# A nanobody against a bacterial DUF302 protein

An arginine on one strand of the target, a bacterial DUF302 domain-containing protein, meets a pair of acidic side chains from the binder. That binder is a nanobody of 125 residues.

Target sequence: MLKFIGGVAAGVVLTGALGYGVADKLMFNETVSPFGVEETVARIQHNIQGAGNGWTLSGLRNPARAVQADGGNTLPVMMVEACSTKYSKPILNEDSVRFLSILMPCKISVYKKNDGKVYIGTMNAGLMGKMFGPLVGDIMGQVAADQKKFLEMDPKKPAPPMIVPKAGGEGGGSGGGGGSNC

Starting nanobody: QVQLVESGGGVVQPGRSLRLSCAASGSKKGVFSTGWYRQAPGKQRELVASITGSGGDINYADSVKGRFTISRDNSKNTMYLQMNSLKPEDTAVYYCYALVFEDDDYPSDEFDLYWGQGTQVTVSS

Co-folded model of the target and the binder:
């Protein structure tokens, strides 16, 4: 038992050192889109609306707004925000993990890089969730599976129109009564 | 707020050209992008072309690449779509749009989206 614990402690230290070298790739996913930034956003938004599991669109943000307002130039970036009370309620109702509200709503960033390609950035929800115990690990594993559906790009379908979610539940979300789940 | 007015639609024979215009007016906002969507009968509205506010990033739907050209005249606050080699499948109502953001002292970082009323383009054989 004690020799096993010593081996586990040494393994944890070595894994931590290696993880430090690749932490950005463990914490975040980045994939290439075959479409432009706005088209990619519109496709993701419609995938979210069709995903079920209580997902609704809660925002469309310009992370570069302040830079652009100051006259700076950036390549285009847009951020899609979505939430689901199916997944957020268990976390927000548990004191030990309530601090994870800092990660809400779920965010999907779409941006162009200097290589001319369009990328989609997300948090690695599945892996990061495992760091916070079985409740959060299970929930964020399901979130990661849903996010994979959000990022599906079908080149045979034309780009749908973008959605600007509005306060008060008039967004293009599912769920009937027009209310916002966020 | 922002008002967009399209013009230049009409009925043309296949292989011909049209130029659409989109004049913008109203409250000044930071422009993220402007462009064109189209909607054919019984179909969902689809992206045709977009251009960023800086003019540095232009995107086209695959179905129109090489045939359509988006451009902008900032002195007239007008955007254009030159449509060459028109095909029957280009028949649609064409809508211009503007995706904007607030650029004042205490702005939201949320986008706003404005649409024109649409102009009909019909390509008949």
């Amino acid at each position: 038992m004690l020799k096993f614990i010593g081996g586990v402690a040494a393994g944890v230290v070595l894994t931590g050192a290696l993880g430090y070298g690749v932490a950005d790739k463990l914490m975040f996913n980045e994939t290439v889109s075959p479409f432009g930034v706005e088209e990619t956003v519109a496709r993701i938004q419609h995938n979210i609306q069709g995903a079920g599991n209580g997902w609704t669109l809660s925002g469309l943000r310009n992370p570069a707004r302040a830079v652009q307002a100051d006259g700076g130039n950036t390549l285009p970036v847009m951020m899609v925000e979505a939430c689901s009370t199916k997944y957020s309620k268990p976390i927000l109702n548990e004191d030990s993990v309530r601090f994870l509200s800092i990660l809400m709503p779920c965010k999907i960033s779409v941006y162009k890089k200097n290589d001319g390609k369009v990328y989609i950035g997300t948090m690695n929800a599945g892996l990061m969730g495992k760091m916070f115990g079985p409740l959060v690990g299970d929930i964020m594993g399901q979130v990661a599976a849903d996010q994979k559906k959000f990022l599906e790009m079908d080149p045979k379908k034309p780009a749908p129109p973008m959605i600007v979610p509005k306060a008060g539940g008039e967004g293009g979300g599912s769920g009937g009564g027009g209310g916002s789940n966020c | 707020q922002v008002q967009l007015v399209e013009s230049g639609g009409g009925v043309v024979q296949p292989g011909r050209s049209l130029r659409l215009s989109c004049a913008a007016s109203g409250s000044k906002k930071g422009v993220f992008s402007t462009g064109w969507y189209r909607q054919a009968p019984g179909k969902q509205r689809e992206l045709v072309a977009s251009i960023t506010g800086s003019g540095g990033d232009i995107n086209y739907a695959d179905s129109v690449k090489g045939r359509f050209t988006i451009s902008r005249d900032n002195s007239k606050n007008t955007m254009y779509l030159q449509m060459n080699s028109l095909k029957p499948e280009d028949t649609a109502v064409y809508y211009c749009y503007a995706l904007v953001f607030e650029d004042d002292d205490y702005p939201s970082d949320e986008f706003d989206l404005y649409w024109g009323q649409g102009t009909q383009v019909t390509v008949s054989s």

Numbering runs sequentially along each chain and follows no antibody scheme. The arginine is the target's Arg61, and the nanobody's CDR3 loop lies along it, between target Leu60 and Arg65. CDR1 reaches target Glu38, CDR2 reaches target Lys112, and the framework rests on a proline-rich target loop spanning Pro158 to Pro161.

Every structure and every change in binding here is computed, not measured. Each variant is made from, and compared with, the best design so far, called the template.

## The CDR3 loop

Does p.Leu99Phe/p.Phe101Asp favour or disfavour predicted binding? In CDR3, Leu99 packs against the target's Met78 and Met162, and Phe101 lies against target Arg65.

It disfavours predicted binding, and the variant cannot be placed reliably on the target. Phenylalanine may crowd the methionines, or aspartate may be a poor substitute for a ring that covers an arginine, despite its complementary charge. The two effects cannot be separated.

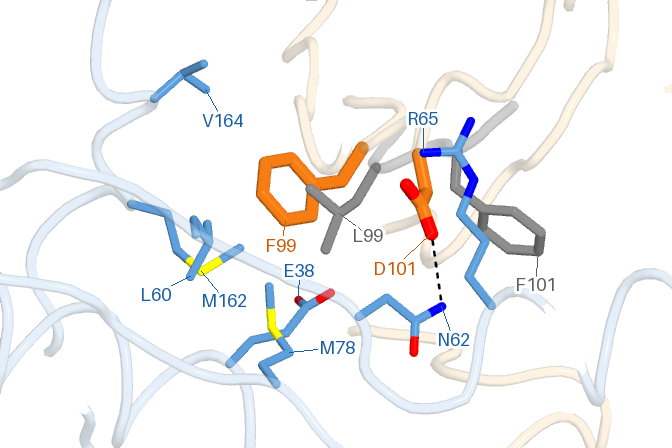
The p.Leu99Phe/p.Phe101Asp mutations near target Arg65, Met78 and Met162, with old side chains gray, new ones orange and target residues blue. Here and below, any dashes link polar atoms that lie close in one sampled model; the description keeps to bonds found in a majority of the models.

Is p.Asp109Ser worth synthesizing if the goal is tighter binding? Asp109 in CDR3 forms a salt bridge with target Arg61, packs against Arg61 and Arg65, and shares a backbone hydrogen bond with target Asn62.

No, it is predicted to bind far worse, and no dependable pose emerges. Serine is uncharged and shorter, so it may be unable to fill this space or hold the loop in the shape that pairs with the target backbone.

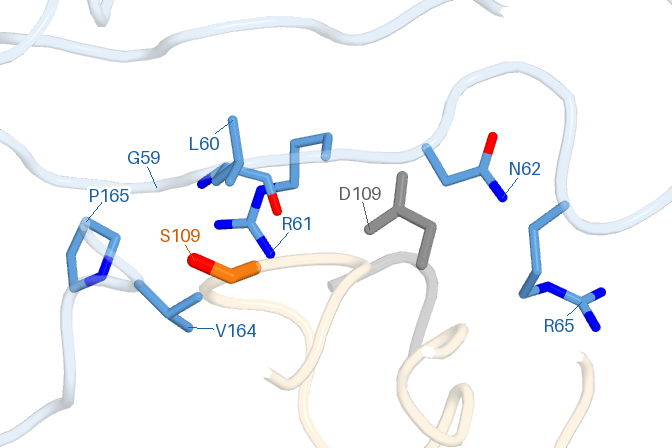
The p.Asp109Ser variant overlaid on the template's pose, beside target Arg61, Asn62 and Arg65.

Is p.Tyr106Gly a predicted gain, a loss or neutral? Tyr106 sits in CDR3 without any lasting contact with the target.

It is a predicted gain, and this variant becomes the template. Gly106 makes no lasting contact either. Elsewhere, the binder's Tyr37 and Leu47 now pack against target Pro160 and Ala159, respectively. Binder Phe32 trades target Asn62 and Pro76 for Glu38, and binder Leu99 leaves Met78. The benefit is probably indirect, with glycine allowing the loop to turn more easily.

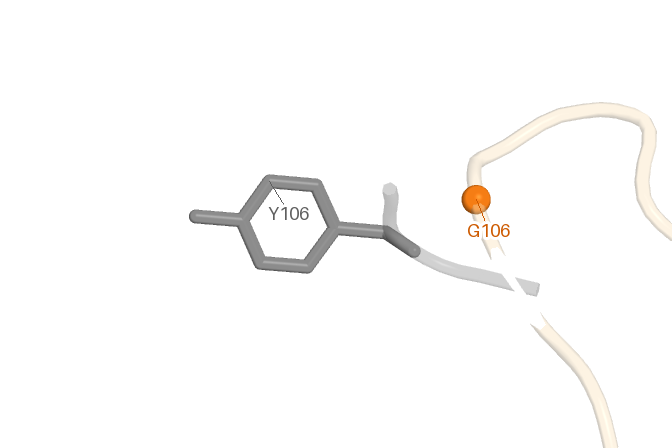
The p.Tyr106Gly site, with the earlier binder overlaid on the variant's pose and no target residue near enough to draw.

## Facing the target's Glu38 and Arg65

Is it true that p.Ser33Tyr/p.Asn59Tyr would leave predicted binding unaffected? Ser33 in CDR1 hydrogen bonds to target Glu38, while Asn59 in CDR2 only grazes target Gly36.

No, predicted binding drops. Tyr33 packs against the target's Val37, Glu38 and Met78, and Tyr59 hydrogen bonds to target Glu39. However, the hydrogen bond from position 33 disappears, and the binder's Tyr37 loses its hold on target Pro160. The added rings may push the framework off its seat, at a cost their own contacts do not repay.

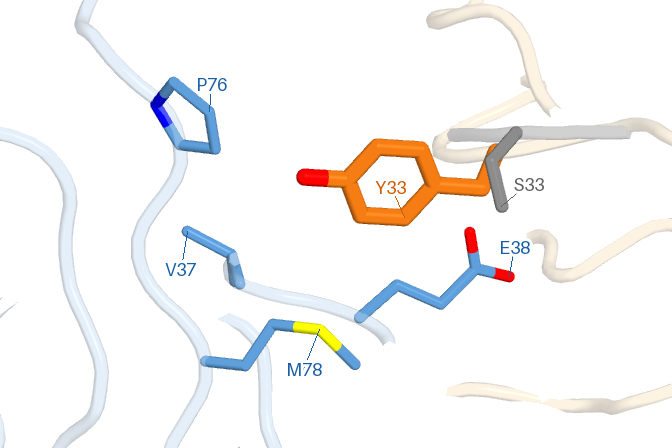
The p.Ser33Tyr mutation among target Val37, Glu38, Pro76 and Met78.

True or false: is p.Ser33Lys/p.Phe101Ile predicted to bind less tightly than the template? Ser33 has its hydrogen bond to target Glu38, and Phe101 now rests on target Asn62 as well as Arg65.

True, the prediction is far weaker binding, with no trustworthy pose. Lysine could pair with a glutamate in principle but may be too long here, and branched isoleucine lacks phenylalanine's flat face. Either or both could be responsible.

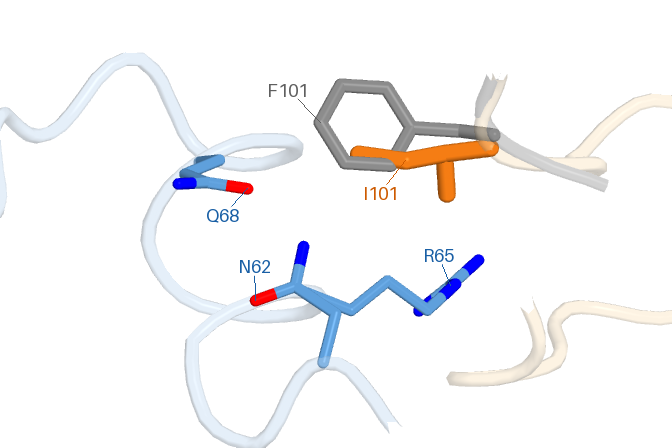
The p.Phe101Ile mutation near target Asn62, Arg65 and Gln68.

Does p.Phe101Leu alone favour or disfavour predicted binding? It replaces the same ring that lies on target Asn62 and Arg65.

It disfavours predicted binding. Leu101 still packs against both residues, and binder Ser108 gains a backbone hydrogen bond to Arg65, although binder Asp109 stops packing on Asn62. A likely explanation is that an aromatic face interacts with arginine's flat, charged end in a way that an aliphatic side chain cannot.

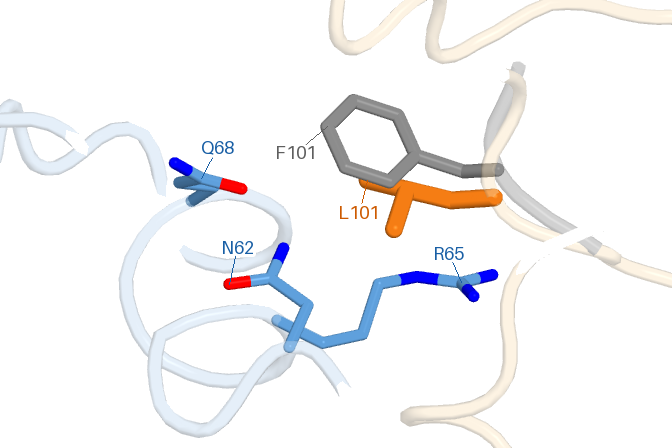
The p.Phe101Leu mutation beside target Asn62, Arg65 and Gln68.

Is p.Ser33Asn/p.Phe101Tyr worth making for tighter binding? The residues replaced are again the serine bonded to target Glu38 and the ring against target Asn62 and Arg65.

No, it is expected to bind worse. Asn33 keeps the hydrogen bond and also packs on Glu38, while binder Phe32 loses its contact there. Tyr101 stays on Arg65 and hydrogen bonds to Asn62. These contacts explain little, though the larger asparagine may crowd the space around Glu38.

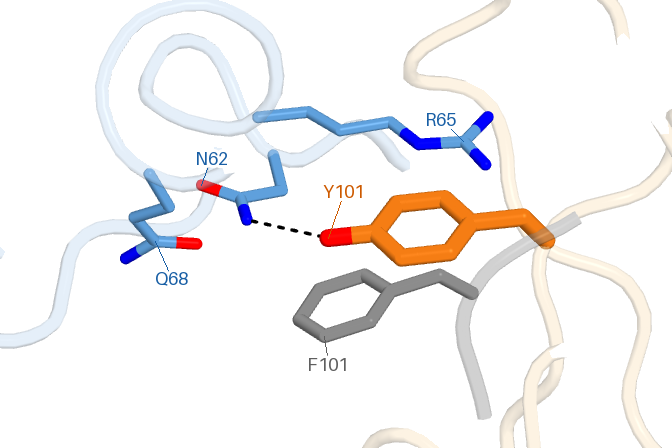
The p.Phe101Tyr mutation beside target Asn62, Arg65 and Gln68.

## The second half of CDR3

Would p.Leu113Tyr count as a gain, a loss or neutral in predicted binding? Leu113, near the end of CDR3, packs against target Val164.

It counts as a predicted loss. Tyr113 keeps Val164, reaches target Pro161 and Met162, and hydrogen bonds to the Met162 backbone. Meanwhile, binder Tyr37 loses its hydrogen bond to the target's Pro160 backbone, binder Leu47 stops packing on Ala159, and binder Asp103 loses a salt bridge with Arg65. New contacts with target Pro76 suggest that the bulkier residue tilts the nanobody.

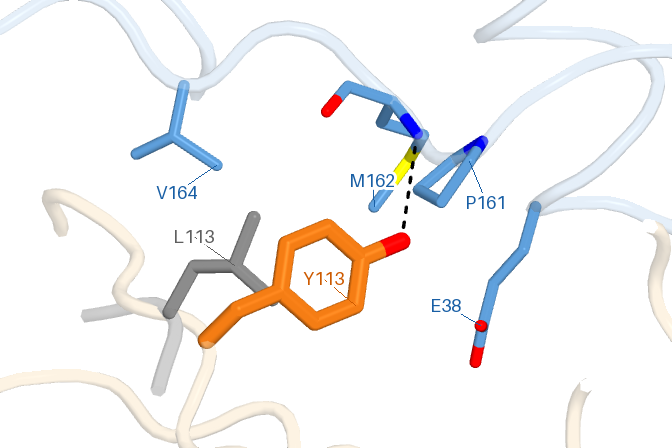
The p.Leu113Tyr mutation beside target Pro161, Met162 and Val164.

Is it true that p.Pro107Gly/p.Asp109Asn would make no difference to predicted binding? Pro107 touches target Ala69. Asp109 packs against target Arg61 and Asn62, with a salt bridge to the former and a backbone hydrogen bond to the latter.

Yes, predicted binding is essentially unaffected, and the template stays. Gly107 has no stable contact. Asn109 gives up the salt bridge but retains the packing and the backbone bond. Set beside the serine variant, this suggests that size and shape matter more than charge at 109, although the glycine could be compensating.

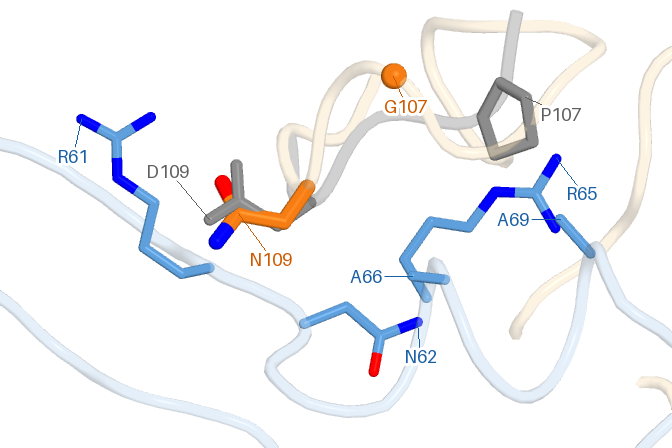
The p.Pro107Gly/p.Asp109Asn mutations near target Arg61, Asn62, Arg65 and Ala69.

True or false: does p.Glu110Arg weaken predicted binding? Glu110 in CDR3 also forms a salt bridge with target Arg61.

False, predicted binding is roughly equal, and the mutation is not carried forward here. Arg110 places a positive charge close to Arg61, and the binder's Asp103 salt bridge to Arg65 and Pro107 contact with Ala69 both lapse. Water may screen the charges at 110, making both attraction and repulsion unimportant.

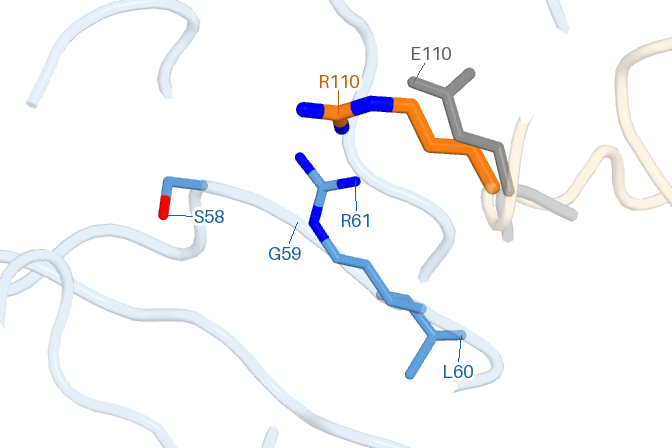
The p.Glu110Arg mutation near target Gly59, Leu60 and Arg61.

Does p.Phe101Leu/p.Ser108Gly help or hinder predicted binding? Phe101 packs against target Asn62 and Arg65, whereas Ser108 just brushes Arg65.

It hinders predicted binding severely. Leu101 only skims target Asn62 and Gln68, Gly108 has no lasting contact, and the framework loses packing on target Ala159 and Pro160. Since p.Phe101Leu alone costs less, the glycine appears to add to the damage, perhaps by loosening a loop that already has a glycine at 106.

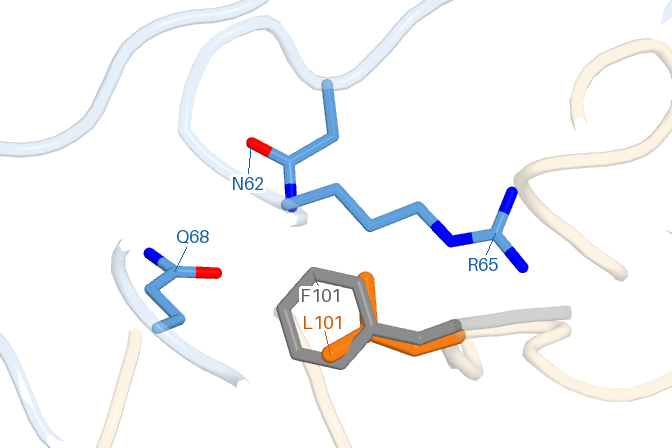
The p.Phe101Leu mutation of this pair, with target Asn62, Arg65 and Gln68.

## Aromatic side chains at the interface

Does p.Tyr97Arg merit synthesis as a tighter binder? Tyr97, at the base of CDR3, hydrogen bonds to target Glu38.

No, its predicted binding is far worse, and its position on the target is unresolved. Arginine facing glutamate sounds attractive, but a long, charged side chain may fit poorly where the ring helps support the base of the loop.

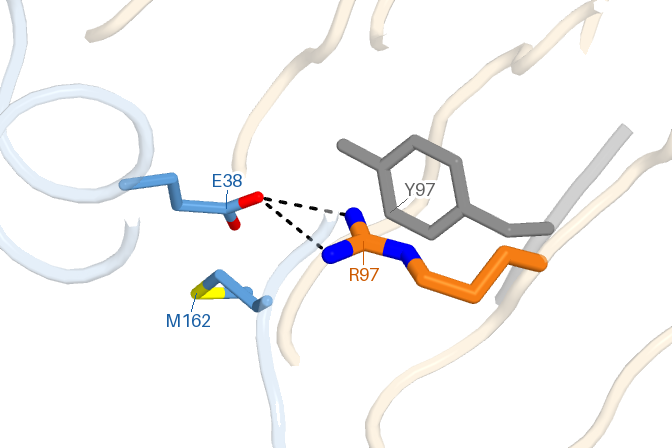
The p.Tyr97Arg mutation near target Glu38 and Met162.

Which describes p.Phe32Ile/p.Phe101Tyr: a predicted gain, a loss or neutral? Phe32 in CDR1 packs against target Glu38 and Met78, and Phe101 against target Asn62 and Arg65.

It is a predicted gain, and both mutations enter the template. Ile32 makes only glancing contact with Glu38 and Met78. Tyr101 keeps a ring on Arg65 and adds a hydrogen bond to target Gln68, which may help anchor the loop. Binder Tyr97 loses its hydrogen bond to Glu38, so that bond seems dispensable. Because Tyr101 also appears in the less favoured variant with Asn33, the credit belongs to the pair.

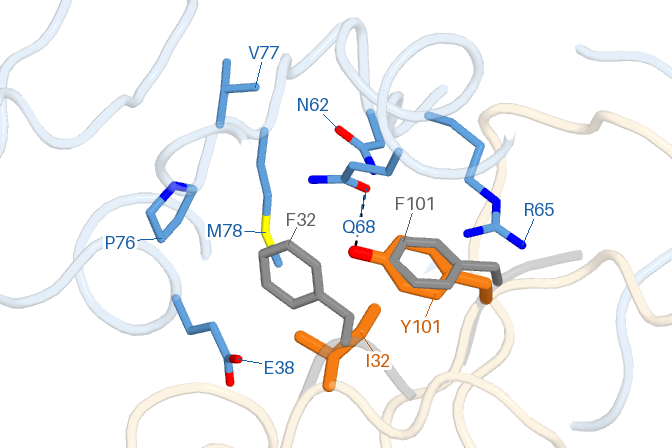
The p.Phe32Ile/p.Phe101Tyr mutations with target Glu38, Arg65, Gln68 and Met78.

Would p.Tyr101Phe/p.Phe111Leu leave predicted binding as it is? Tyr101 lies on target Arg65 and hydrogen bonds to Gln68. Phe111 in CDR3 nestles among the target's Leu60, Arg61, Asn62, Met78 and Val164.

No, predicted binding falls sharply, and no credible pose is found. Earlier templates dock with Phe101, so suspicion falls mainly on Leu111, which may underfill this largely hydrophobic pocket. The lost hydroxyl could contribute too.

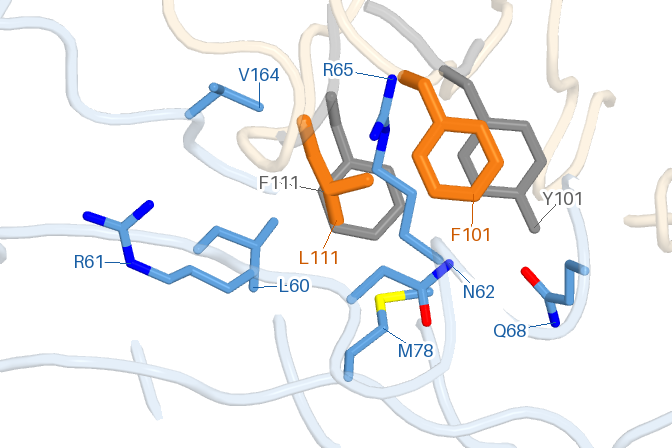
The p.Tyr101Phe/p.Phe111Leu mutations with target Leu60, Asn62, Arg65, Gln68, Met78 and Val164.

## Around the target's Arg61

True or false: is p.Ser54Asn/p.Glu110Arg expected to bind less tightly than the template? Ser54 in CDR2 has no persistent contact with the target. Glu110 packs against target Arg61 and forms a salt bridge with it.

False, it is predicted to bind more tightly, and it becomes the template. Asn54 makes no persistent contact, and Arg110 again sits near the like charge of Arg61. Binder Tyr101 gains a hydrogen bond to target Asn62, while binder Asp112 loses a salt bridge with target Lys166. These contacts offer no clear explanation, and p.Glu110Arg alone is neutral on the earlier template.

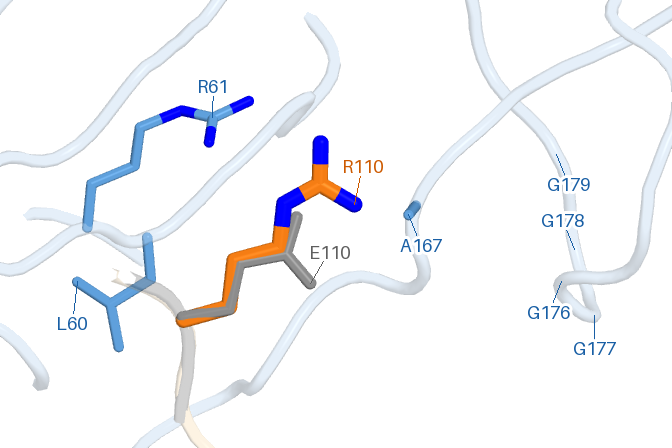
The p.Glu110Arg mutation near target Leu60, Arg61 and Ala167.

Does p.Gly106Leu/p.Ser108Thr favour or disfavour predicted binding? Both of these CDR3 residues touch target Arg65 only lightly.

It strongly disfavours predicted binding. Leu106 finds no steady partner, and Thr108 still only brushes Arg65. Binder Asp103 loses a backbone hydrogen bond to Arg65, though binder Asp112 regains its salt bridge with Lys166. Added bulk may distort the turn, consistent with glycine being preferred to tyrosine at 106.

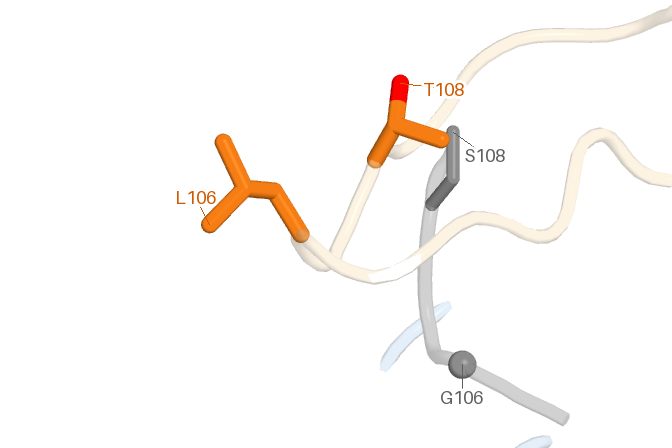
The p.Gly106Leu/p.Ser108Thr sites, with no target residue close enough to draw.

Is p.Ser108Asp/p.Arg110Glu worth synthesizing in pursuit of tighter binding? Ser108 grazes target Arg65, and Arg110 lies close to the positive charge of target Arg61.

No, the prediction is weaker binding, and the pose shifts. Asp108 makes a backbone hydrogen bond to Arg61. Glu110 packs against target Arg61, Asn62 and Arg65 and hydrogen bonds to the Asn62 backbone. However, binder Tyr101 leaves Arg65 and Asn62 to pack on Gln68, and binder Asp103 loses its backbone bond to Arg65. The acidic pair may draw the loop out of a more favourable arrangement.

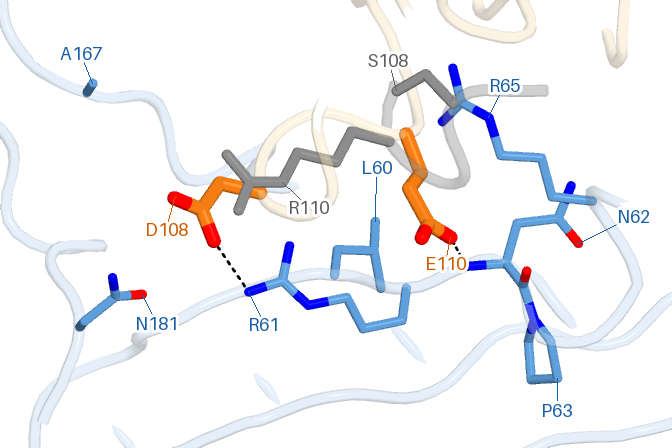
The p.Ser108Asp/p.Arg110Glu mutations beside target Arg61, Asn62 and Arg65.

Is p.Ser33Gly/p.Asp109Pro a gain, a loss or neutral for predicted binding? Ser33 hydrogen bonds to target Glu38. Asp109 packs against target Arg61 and Asn62, keeping its salt bridge and backbone hydrogen bond.

It is a large predicted loss, without a reliable pose. Glycine has no hydroxyl to offer Glu38, and proline lacks a backbone NH and restricts the chain, which could disrupt the pairing with Asn62. Their shares of the loss are unknown.

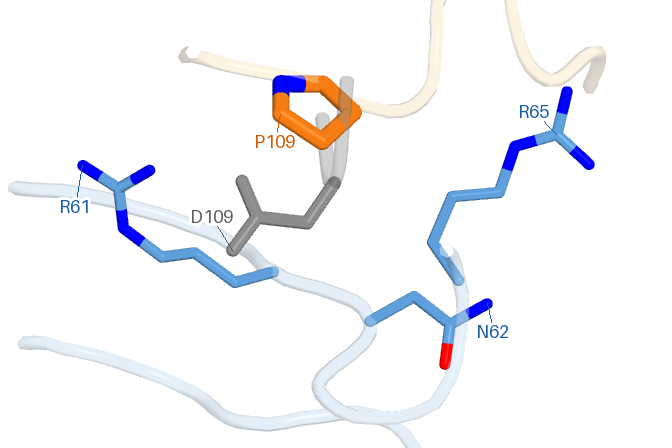
The p.Asp109Pro mutation, with the variant overlaid on the template's pose beside target Arg61, Asn62 and Arg65.

## The whole interface

The best design overall carries p.Phe32Ile/p.Ser54Asn/p.Phe101Tyr/p.Tyr106Gly/p.Glu110Arg. It is predicted to bind far better than the starting nanobody, with moderate confidence in the modelled interface.

Final nanobody: QVQLVESGGGVVQPGRSLRLSCAASGSKKGVISTGWYRQAPGKQRELVASITGNGGDINYADSVKGRFTISRDNSKNTMYLQMNSLKPEDTAVYYCYALVYEDDDGPSDRFDLYWGQGTQVTVSS

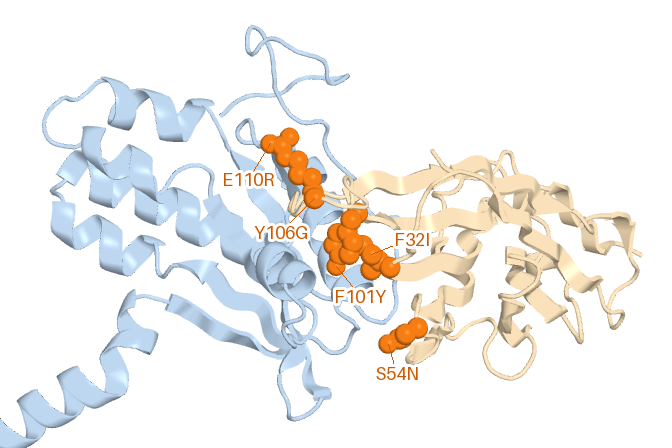
The final complex, with the target pale blue, the binder pale orange and side chains that differ from the start as orange spheres.

The predictions favour a CDR3 shaped to the target's stretch from Leu60 to Gln68. Binder position 101 does best with an aromatic ring against target Arg65, and tyrosine can also bond to Asn62 and Gln68. Position 109 suits aspartate, or possibly asparagine, with its backbone paired to Asn62. Phenylalanine at 111 fills the pocket by target Leu60, Met78 and Val164, though it is never changed alone. Glycine at 106 and serine at 108 appear to support the loop's shape, while 110 needs no negative charge.

Beyond that stretch, the favoured designs keep a small hydrogen-bonding serine at binder position 33 for target Glu38, tyrosine at 97, and leucines at 99 and 113 against target Met162 and Val164. The framework's Tyr37, Arg45, Glu46, Leu47 and Trp115 stay seated on the proline-rich target loop, and binder Asp57 pairs with target Lys112. The predictions argue against bulk that unseats this framework, against giving up the rings at 97, 101 and 111, and against adding a charge merely because the target offers the opposite one nearby.